# A nanobody against an Amycolatopsis nitroreductase-family oxidoreductase

Let's begin with the surface the binder covers: a helical stretch rich in acidic residues, a second short helix, and the loop that follows it. These belong to our target, a deazaflavin-dependent oxidoreductase of the nitroreductase family, from Amycolatopsis. Every structure you will hear about, and every gain, loss or tie, is a computed estimate rather than a measurement.

Here is the target: MIFLTTTGARTGKKHRVTLGALDIDGRLVVVASAMGSPKHPAWYHNLRHNPLVTVETEAETFEAEAVLPPDRDELFAAVVEREPGFADYQARTTRVLPVVELRRLDG

And here is the starting nanobody: QVQLQESGGGLVQAGGSLRLSCAVSGITVSTALMYWYRQAPGKQRELVAIIAKSGRIYYADSAKGRFTISRDNTKNTVYLQMDNLKPEDTAVYYCNATKNYEIYWGQGTQVTVSS

Predicted complex (target, then binder):
């Protein structure tokens, strides 16, 4: 579990959410599943407008760039291997569930 | 236009085997994330197996040890070999693909396993 802080696209207001995150071969990922609902969650829309996010883990807090990786499908297969429920969420909706990689910034 | 066409379903006795095929046009199976799902009457659609571009494979617990997903890139086709079939495997089986943030479904093929 992590806390992800995004910036509201219209207000500049910080929005902090709790998410399941996975480490896939050193890459920290979150899935915009919203349990298979037909709409993307608000935090996904926020990071699409401003990809600079804050990540809080049990061990640390750091700034990151949220990216939509071109190998999304490969990452999703690895996510399903670890957390099979994401494939069920995918089956409930016609939207492709985004996989977002959180890439630590050095400064 | 992308099309996924399942075939190979049918009626089989418990303990029997079937091989499902998903013939694909409009996208290349070796570059997509390919899935088999199934849906029994009155139940939600559930994942059976995945094969990714890299060849990474995942099986749902209900399928492990009995089902095998594979692909033939020269025929642009994905398969599900189903062995030791049980009545609880009775369902419509769907081929499904994602690529470039697009999702595609086949029409499904009925598998019926009698006791």
């Amino acid at each position: 579990m992590i806390f992800l802080t995004t910036t509201g696209a219209r207000t500049g207001k910080k929005h902090r959410v709790t998410l399941g995150a996975l480490d896939i071969d050193g890459r920290l990922v979150v899935v915009a599943s919203a349990m298979g609902s037909p709409k993307h969650p608000a935090w996904y829309h926020n990071l699409r407008h401003n990809p600079l996010v804050t990540v809080e883990t049990e061990a640390e807090t750091f700034e990151a760039e949220a990216v939509l990786p071109p190998d999304r499908d490969e990452l999703f297969a690895a996510v399903v291997e670890r957390e099979p429920g994401f494939a069920d969420y995918q089956a409930r909706t016609t939207r492709v569930l985004p996989v977002v990689e959180l890439r630590r910034l050095d400064g | 236009q992308v099309q996924l066409q399942e075939s190979g379903g049918g009626l089989v006795q418990a303990g029997g085997s079937l091989r499902l095929s998903c013939a694909v046009s409009g996208i290349t199976v070796s570059t997509a994330l390919m899935y088999w799902y199934r849906q029994a009457p009155g139940k939600q659609r559930e994942l059976v197996a995945i094969i990714a571009k890299s060849g990474r494979i995942y099986y749902a617990d209900s399928a492990k040890g009995r089902f095998t997903i594979s692909r033939d890139n020269t025929k642009n086709t994905v398969y599900l070999q189903m062995d030791n079939l049980k009545p609880e495997d009775t369902a419509v089986y769907y081929c499904n693909a994602t690529k470039n943030y697009e999702i595609y479904w086949g029409q499904g093929t009925q598998v019926t396993v009698s006791s």

We number each chain sequentially, without an antibody numbering scheme. The binder's CDR2 lies along the acidic helix, between target E74 and E81. Its framework meets the second helix at A87 and A91, and CDR3 reaches from target R72 and D73 across to the loop around V96. Each trial makes one mutation in the parent sequence, by which I mean the best design so far.

## CDR3 and CDR2 across the helices

We start in CDR3, where I103→L likely makes the nanobody a tighter binder than the parent sequence. Isoleucine rests against target Q90, T94 and V96, while leucine in this model keeps only Q90 and T94. The contacts don't explain the gain, though branching one carbon farther from the backbone may give a more comfortable fit. Leucine is carried forward.

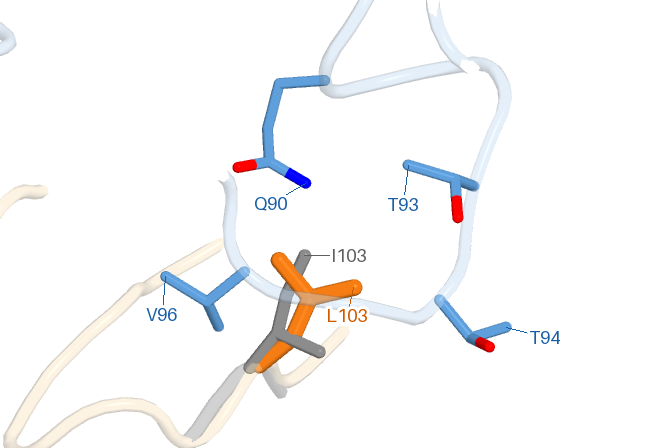
The binder's I103→L mutation, with the old side chain in gray, the new one in orange, and target Q90, T93, T94 and V96 in blue. Each close-up shows one of several predicted models, with close polar atoms joined by dashes; the text follows the consensus of the predictions, so the two can differ.

Over in CDR2, the prediction for Y58→V places it above the parent sequence. The tyrosine spreads across target V80, E81 and P84, whereas valine touches just E81. So a smaller footprint can come out ahead, perhaps because a compact, nonpolar group sits more easily against this end of the helix. We keep the valine.

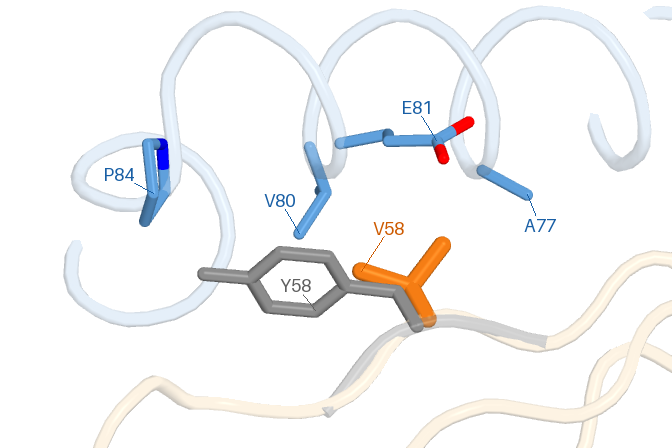
Y58→V on the binder, with target A77, V80, E81 and P84.

Against the parent sequence, N100→D likely ties on binding. This CDR3 residue only grazes target D73 in either form, apparently too lightly for the added negative charge to matter. Asparagine stays.

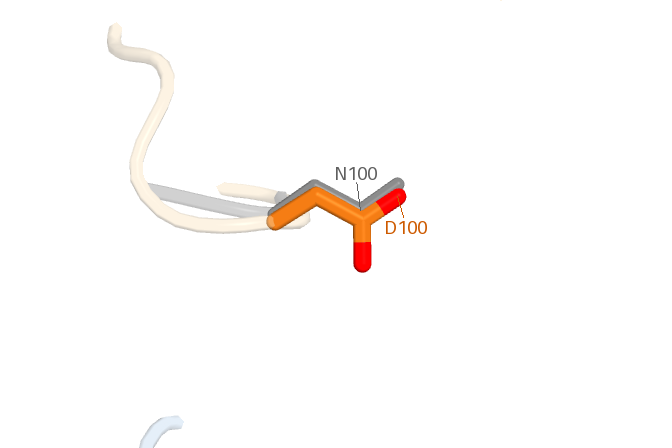
N100→D on the binder, with no target residue near enough to draw.

If we build V58→N into the binder, the target is expected to find it a far looser partner. Both residues lean on target E81, so the contact itself survives. What changes is the chemistry: an amide replaces a hydrocarbon, and it may give up water without finding a good hydrogen bond in return. Valine remains.

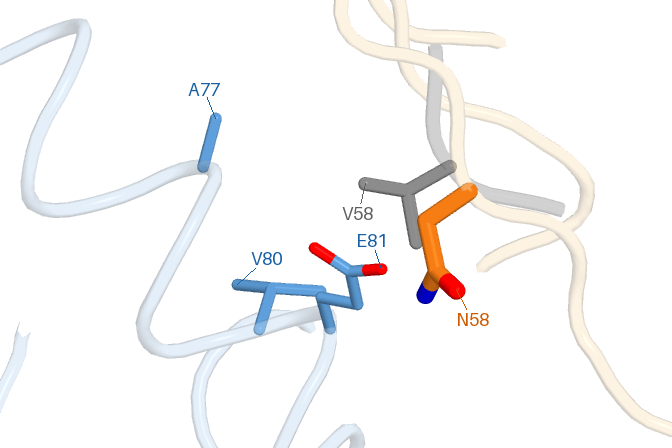
V58→N on the binder, with target A77, V80 and E81.

Also in CDR2, R56→S is predicted to bind far more weakly than the parent sequence. Arginine lies along target A77 and A78 and forms a salt bridge with E81, while serine merely brushes E74. The backbone of binder K53 gains a hydrogen bond to E74, but binder Y37 loses its packing against A87, T98 its hydrogen bond to D73, and Y101 its contact with R72. I infer that arginine's reach and charge help seat the whole nanobody, and it stays.

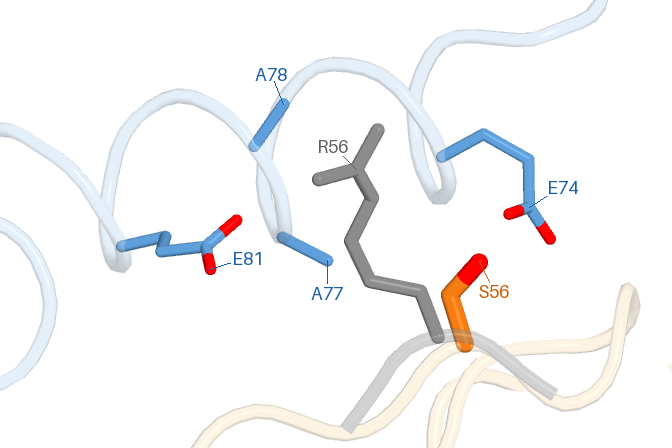
R56→S on the binder, with target E74, A77, A78 and E81.

## The CDR1 and CDR2 face of the acidic helix

In CDR1, Y35→L likely gives a tighter binder than the parent sequence. Tyrosine touches target F76, and leucine makes no lasting contact with the target. Binder L33 also lets go of F76, and T98 loses its hydrogen bond to D73. These losses cannot explain an improvement, although removing a bulky ring might let the surfaces settle together differently. Leucine joins the parent sequence.

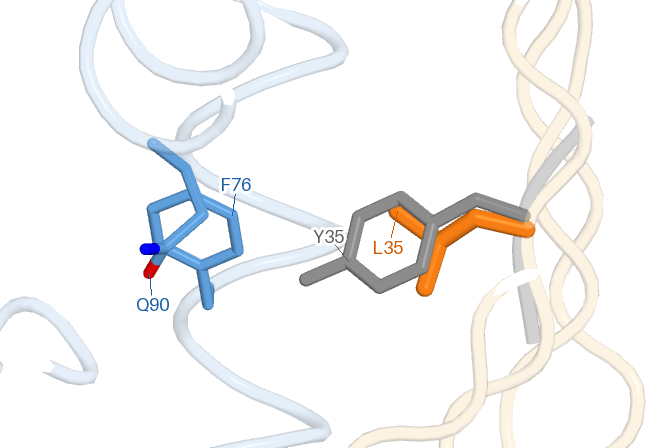
Y35→L on the binder, with target F76 and Q90.

The calculation puts I50→L, in CDR2, level with the parent sequence. Leucine keeps isoleucine's contact with target V80 and adds A77. Elsewhere, the backbone of binder L47 gains a hydrogen bond to D88 and W105 meets A91, while T98 leaves V96. Either hydrophobic shape seems to suit this nonpolar patch, and we stay with isoleucine.

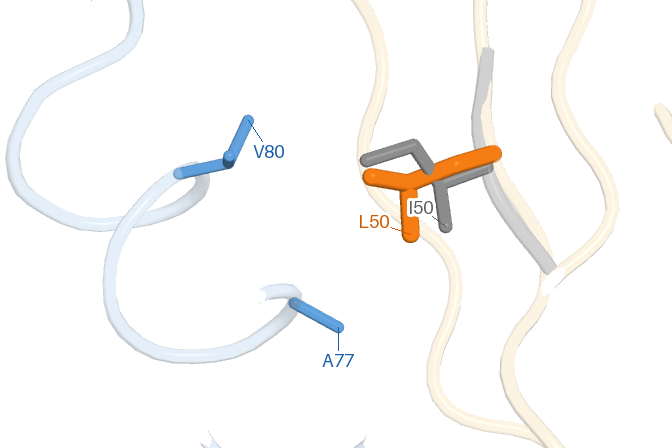
I50→L on the binder, with target A77 and V80.

Nearby, A52→L likely loses to the parent sequence on binding, and by a wide margin. Alanine just skims target E74 and A77, and leucine presses against both. Meanwhile binder Y37 loses its packing against A87, I50 loses V80, and the backbone of S54 loses its hydrogen bond to E74. The larger side chain probably acts as a wedge, holding its neighbours off the target. Alanine stays.

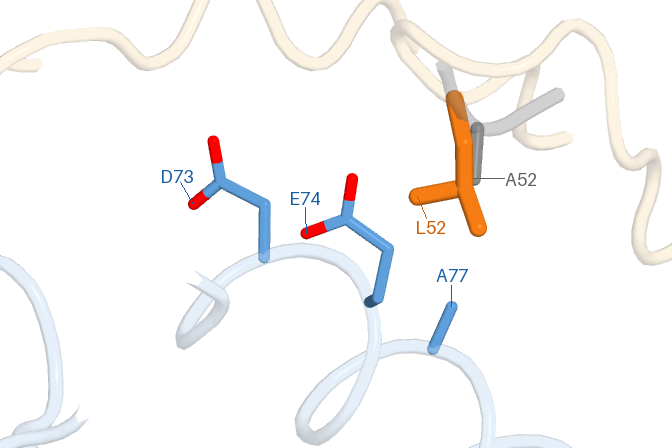
A52→L on the binder, with target D73, E74 and A77.

## The target loop and the end of the acidic helix

With L103→V, the target is expected to find the nanobody a looser partner. In the current parent sequence, leucine reaches target Q90, T94 and V96, but valine manages only V96. Binder W105 picks up A91, while Y101 loses P98. Valine is shorter and, like the original isoleucine, branches next to the backbone, so both length and shape may favor leucine, which we retain.

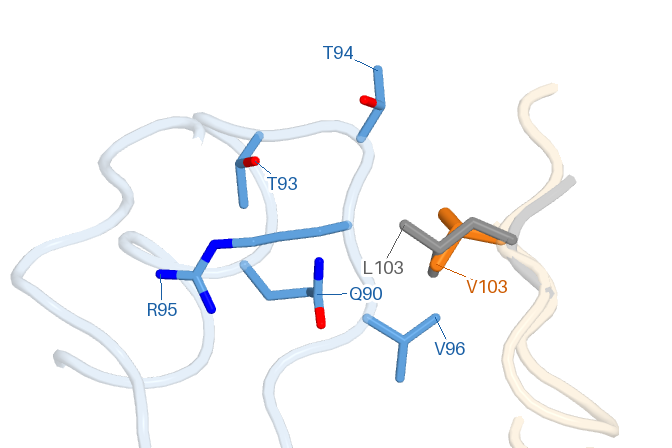
L103→V on the binder, with target Q90, T93, T94, R95 and V96.

Next door, E102→K is predicted to bind on a par with the parent sequence. Glutamate and lysine each make only glancing contact with target V96. That a charge reversal passes unnoticed suggests a side chain facing mostly solvent. Glutamate remains.

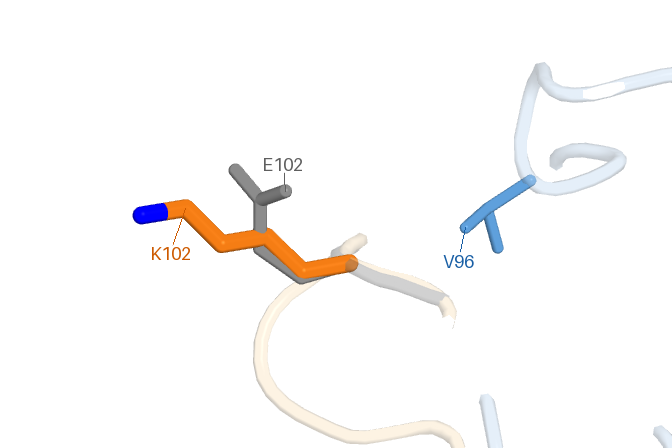
E102→K on the binder, with target V96.

Back in CDR2, V58→T likely makes a looser binder than the parent sequence. Threonine still meets target E81, but binder R56 loses its contact with A77. This is a useful comparison, because threonine has nearly valine's shape, with a hydroxyl in place of a methyl. Together with tyrosine and asparagine, it suggests that the site prefers a side chain both small and nonpolar. We keep valine.

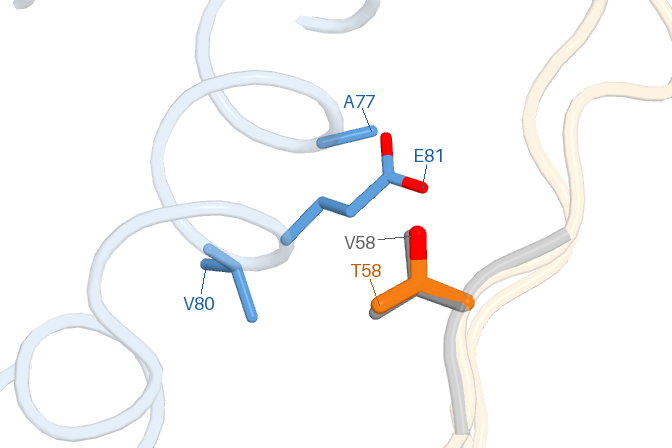
V58→T on the binder, with target A77, V80 and E81.

## Around target D73 and E74

The estimate for K99→R, in CDR3, comes out even with the parent sequence. Both side chains are positive, yet each only brushes target D73, and neither forms a salt bridge. Lysine stays.

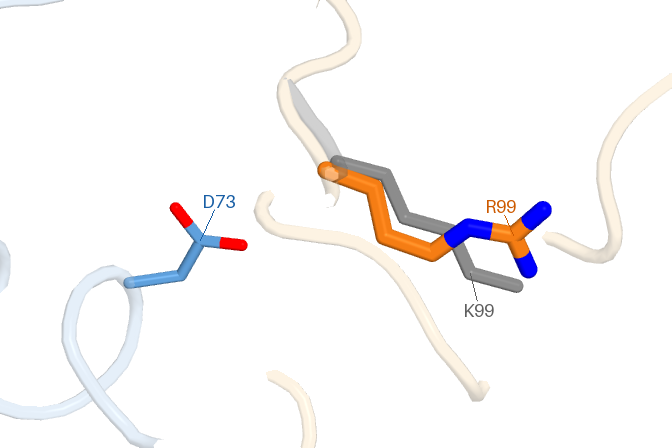
K99→R on the binder, with target D73.

In CDR1, L33→R likely loses heavily on binding against the parent sequence. Leucine sits against target D73, and you might expect arginine to pair with that aspartate. Instead, the model cannot place the binder with any confidence, so we have no new contacts to read. Possibly the space is too tight for a long, charged side chain. Leucine is retained.

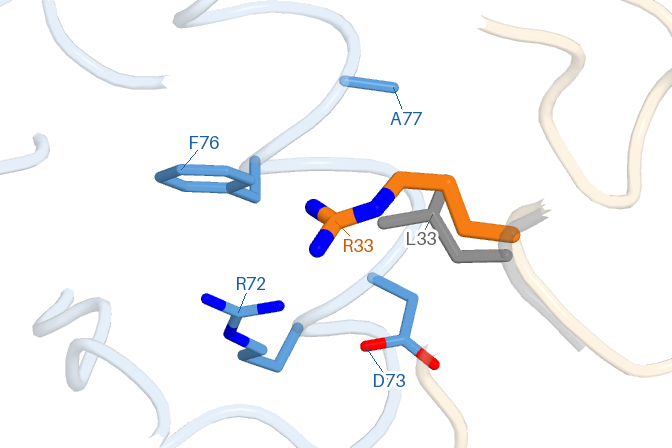
L33→R on the binder, with target R72, D73, F76 and A77.

Put I57→T into CDR2, and the target should see an essentially unchanged partner, by prediction. Neither residue holds a contact with the target, which probably explains the tolerance. Binder Y37 loses its packing against A87 here too, so that loss alone need not be costly. Isoleucine stays.

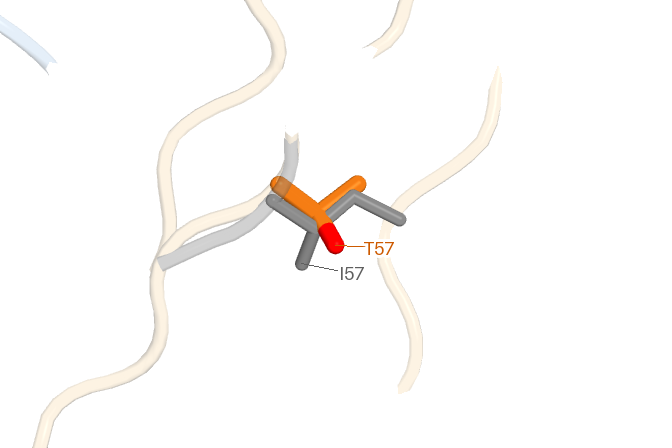
I57→T on the binder, with no target residue near enough to draw.

Also in CDR2, K53→R leaves predicted binding on a par with the parent sequence. Lysine and arginine both graze target E74, so the swap preserves the charge and adds no firm interaction. We keep lysine.

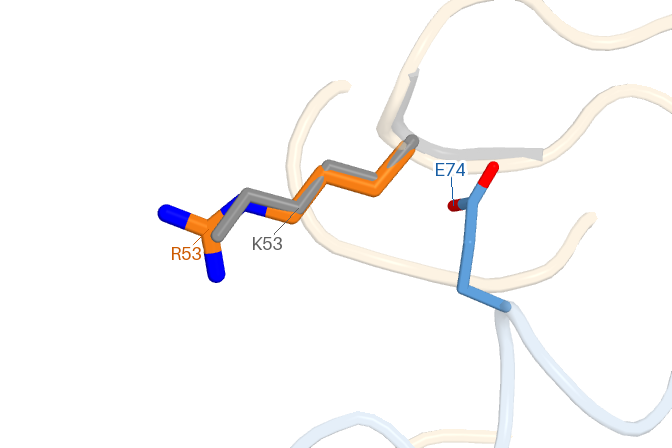
K53→R on the binder, with target E74.

Returning to CDR3, K99→G likely makes the binder neither tighter nor looser than the parent sequence. Glycine has the same faint contact with target D73 as lysine. Since arginine also ties, the side chain here appears to contribute little, and the parent sequence stands.

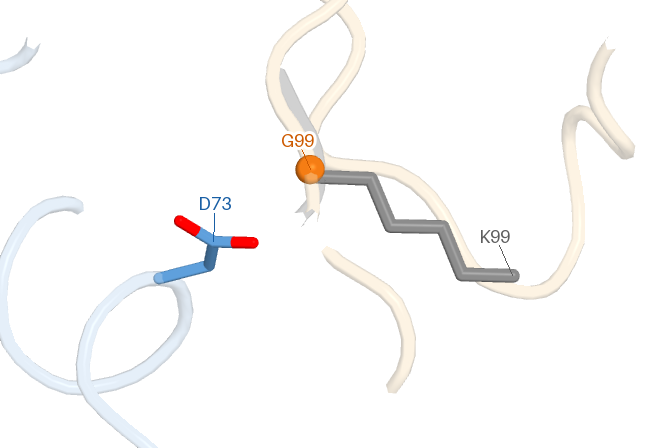
K99→G on the binder, with target D73.

## The whole interface

The best design combines Y35→L + Y58→V + I103→L. It is predicted to bind far better than the starting nanobody, and its interface is modelled with confidence.

Its sequence is: QVQLQESGGGLVQAGGSLRLSCAVSGITVSTALMLWYRQAPGKQRELVAIIAKSGRIVYADSAKGRFTISRDNTKNTVYLQMDNLKPEDTAVYYCNATKNYELYWGQGTQVTVSS

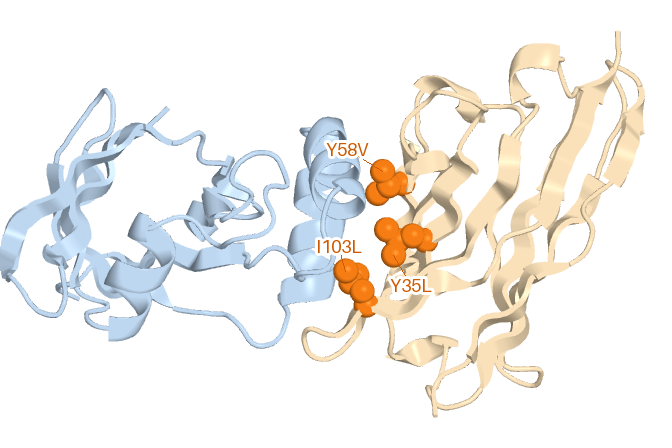
The final complex, with the target in pale blue, the binder in pale orange, and side chains that differ from the start as orange spheres.

So what does this target want? Along the acidic helix, the predictions favor a long, positive side chain at binder position 56, where arginine crosses A77 and A78 to reach E81. They favor small, nonpolar valine at 58, isoleucine or leucine at 50 against V80, and leucine at 33 against D73. At 35, leucine is preferred to tyrosine even without a direct contact.

At the target loop, the predictions favor leucine at binder position 103, spanning Q90, T94 and V96. Other contacts in the final model were never tested by mutation. Binder S54 hydrogen-bonds to E74, Y101 lies against R72, V96 and P98, and T98 touches V96. Framework residues Y37, R45 and L47 cover A87 and A91, with Y37 hydrogen-bonding to the backbone of A87.

The predictions argue against bulk at binder position 52, arginine at 33, a short side chain at 56, polar groups at 58, and valine at 103. Positions 53, 57, 99, 100 and 102 tolerate the changes tried. Although this surface is acidic, positive charge appears to pay only where it has both the room and the reach to meet a partner.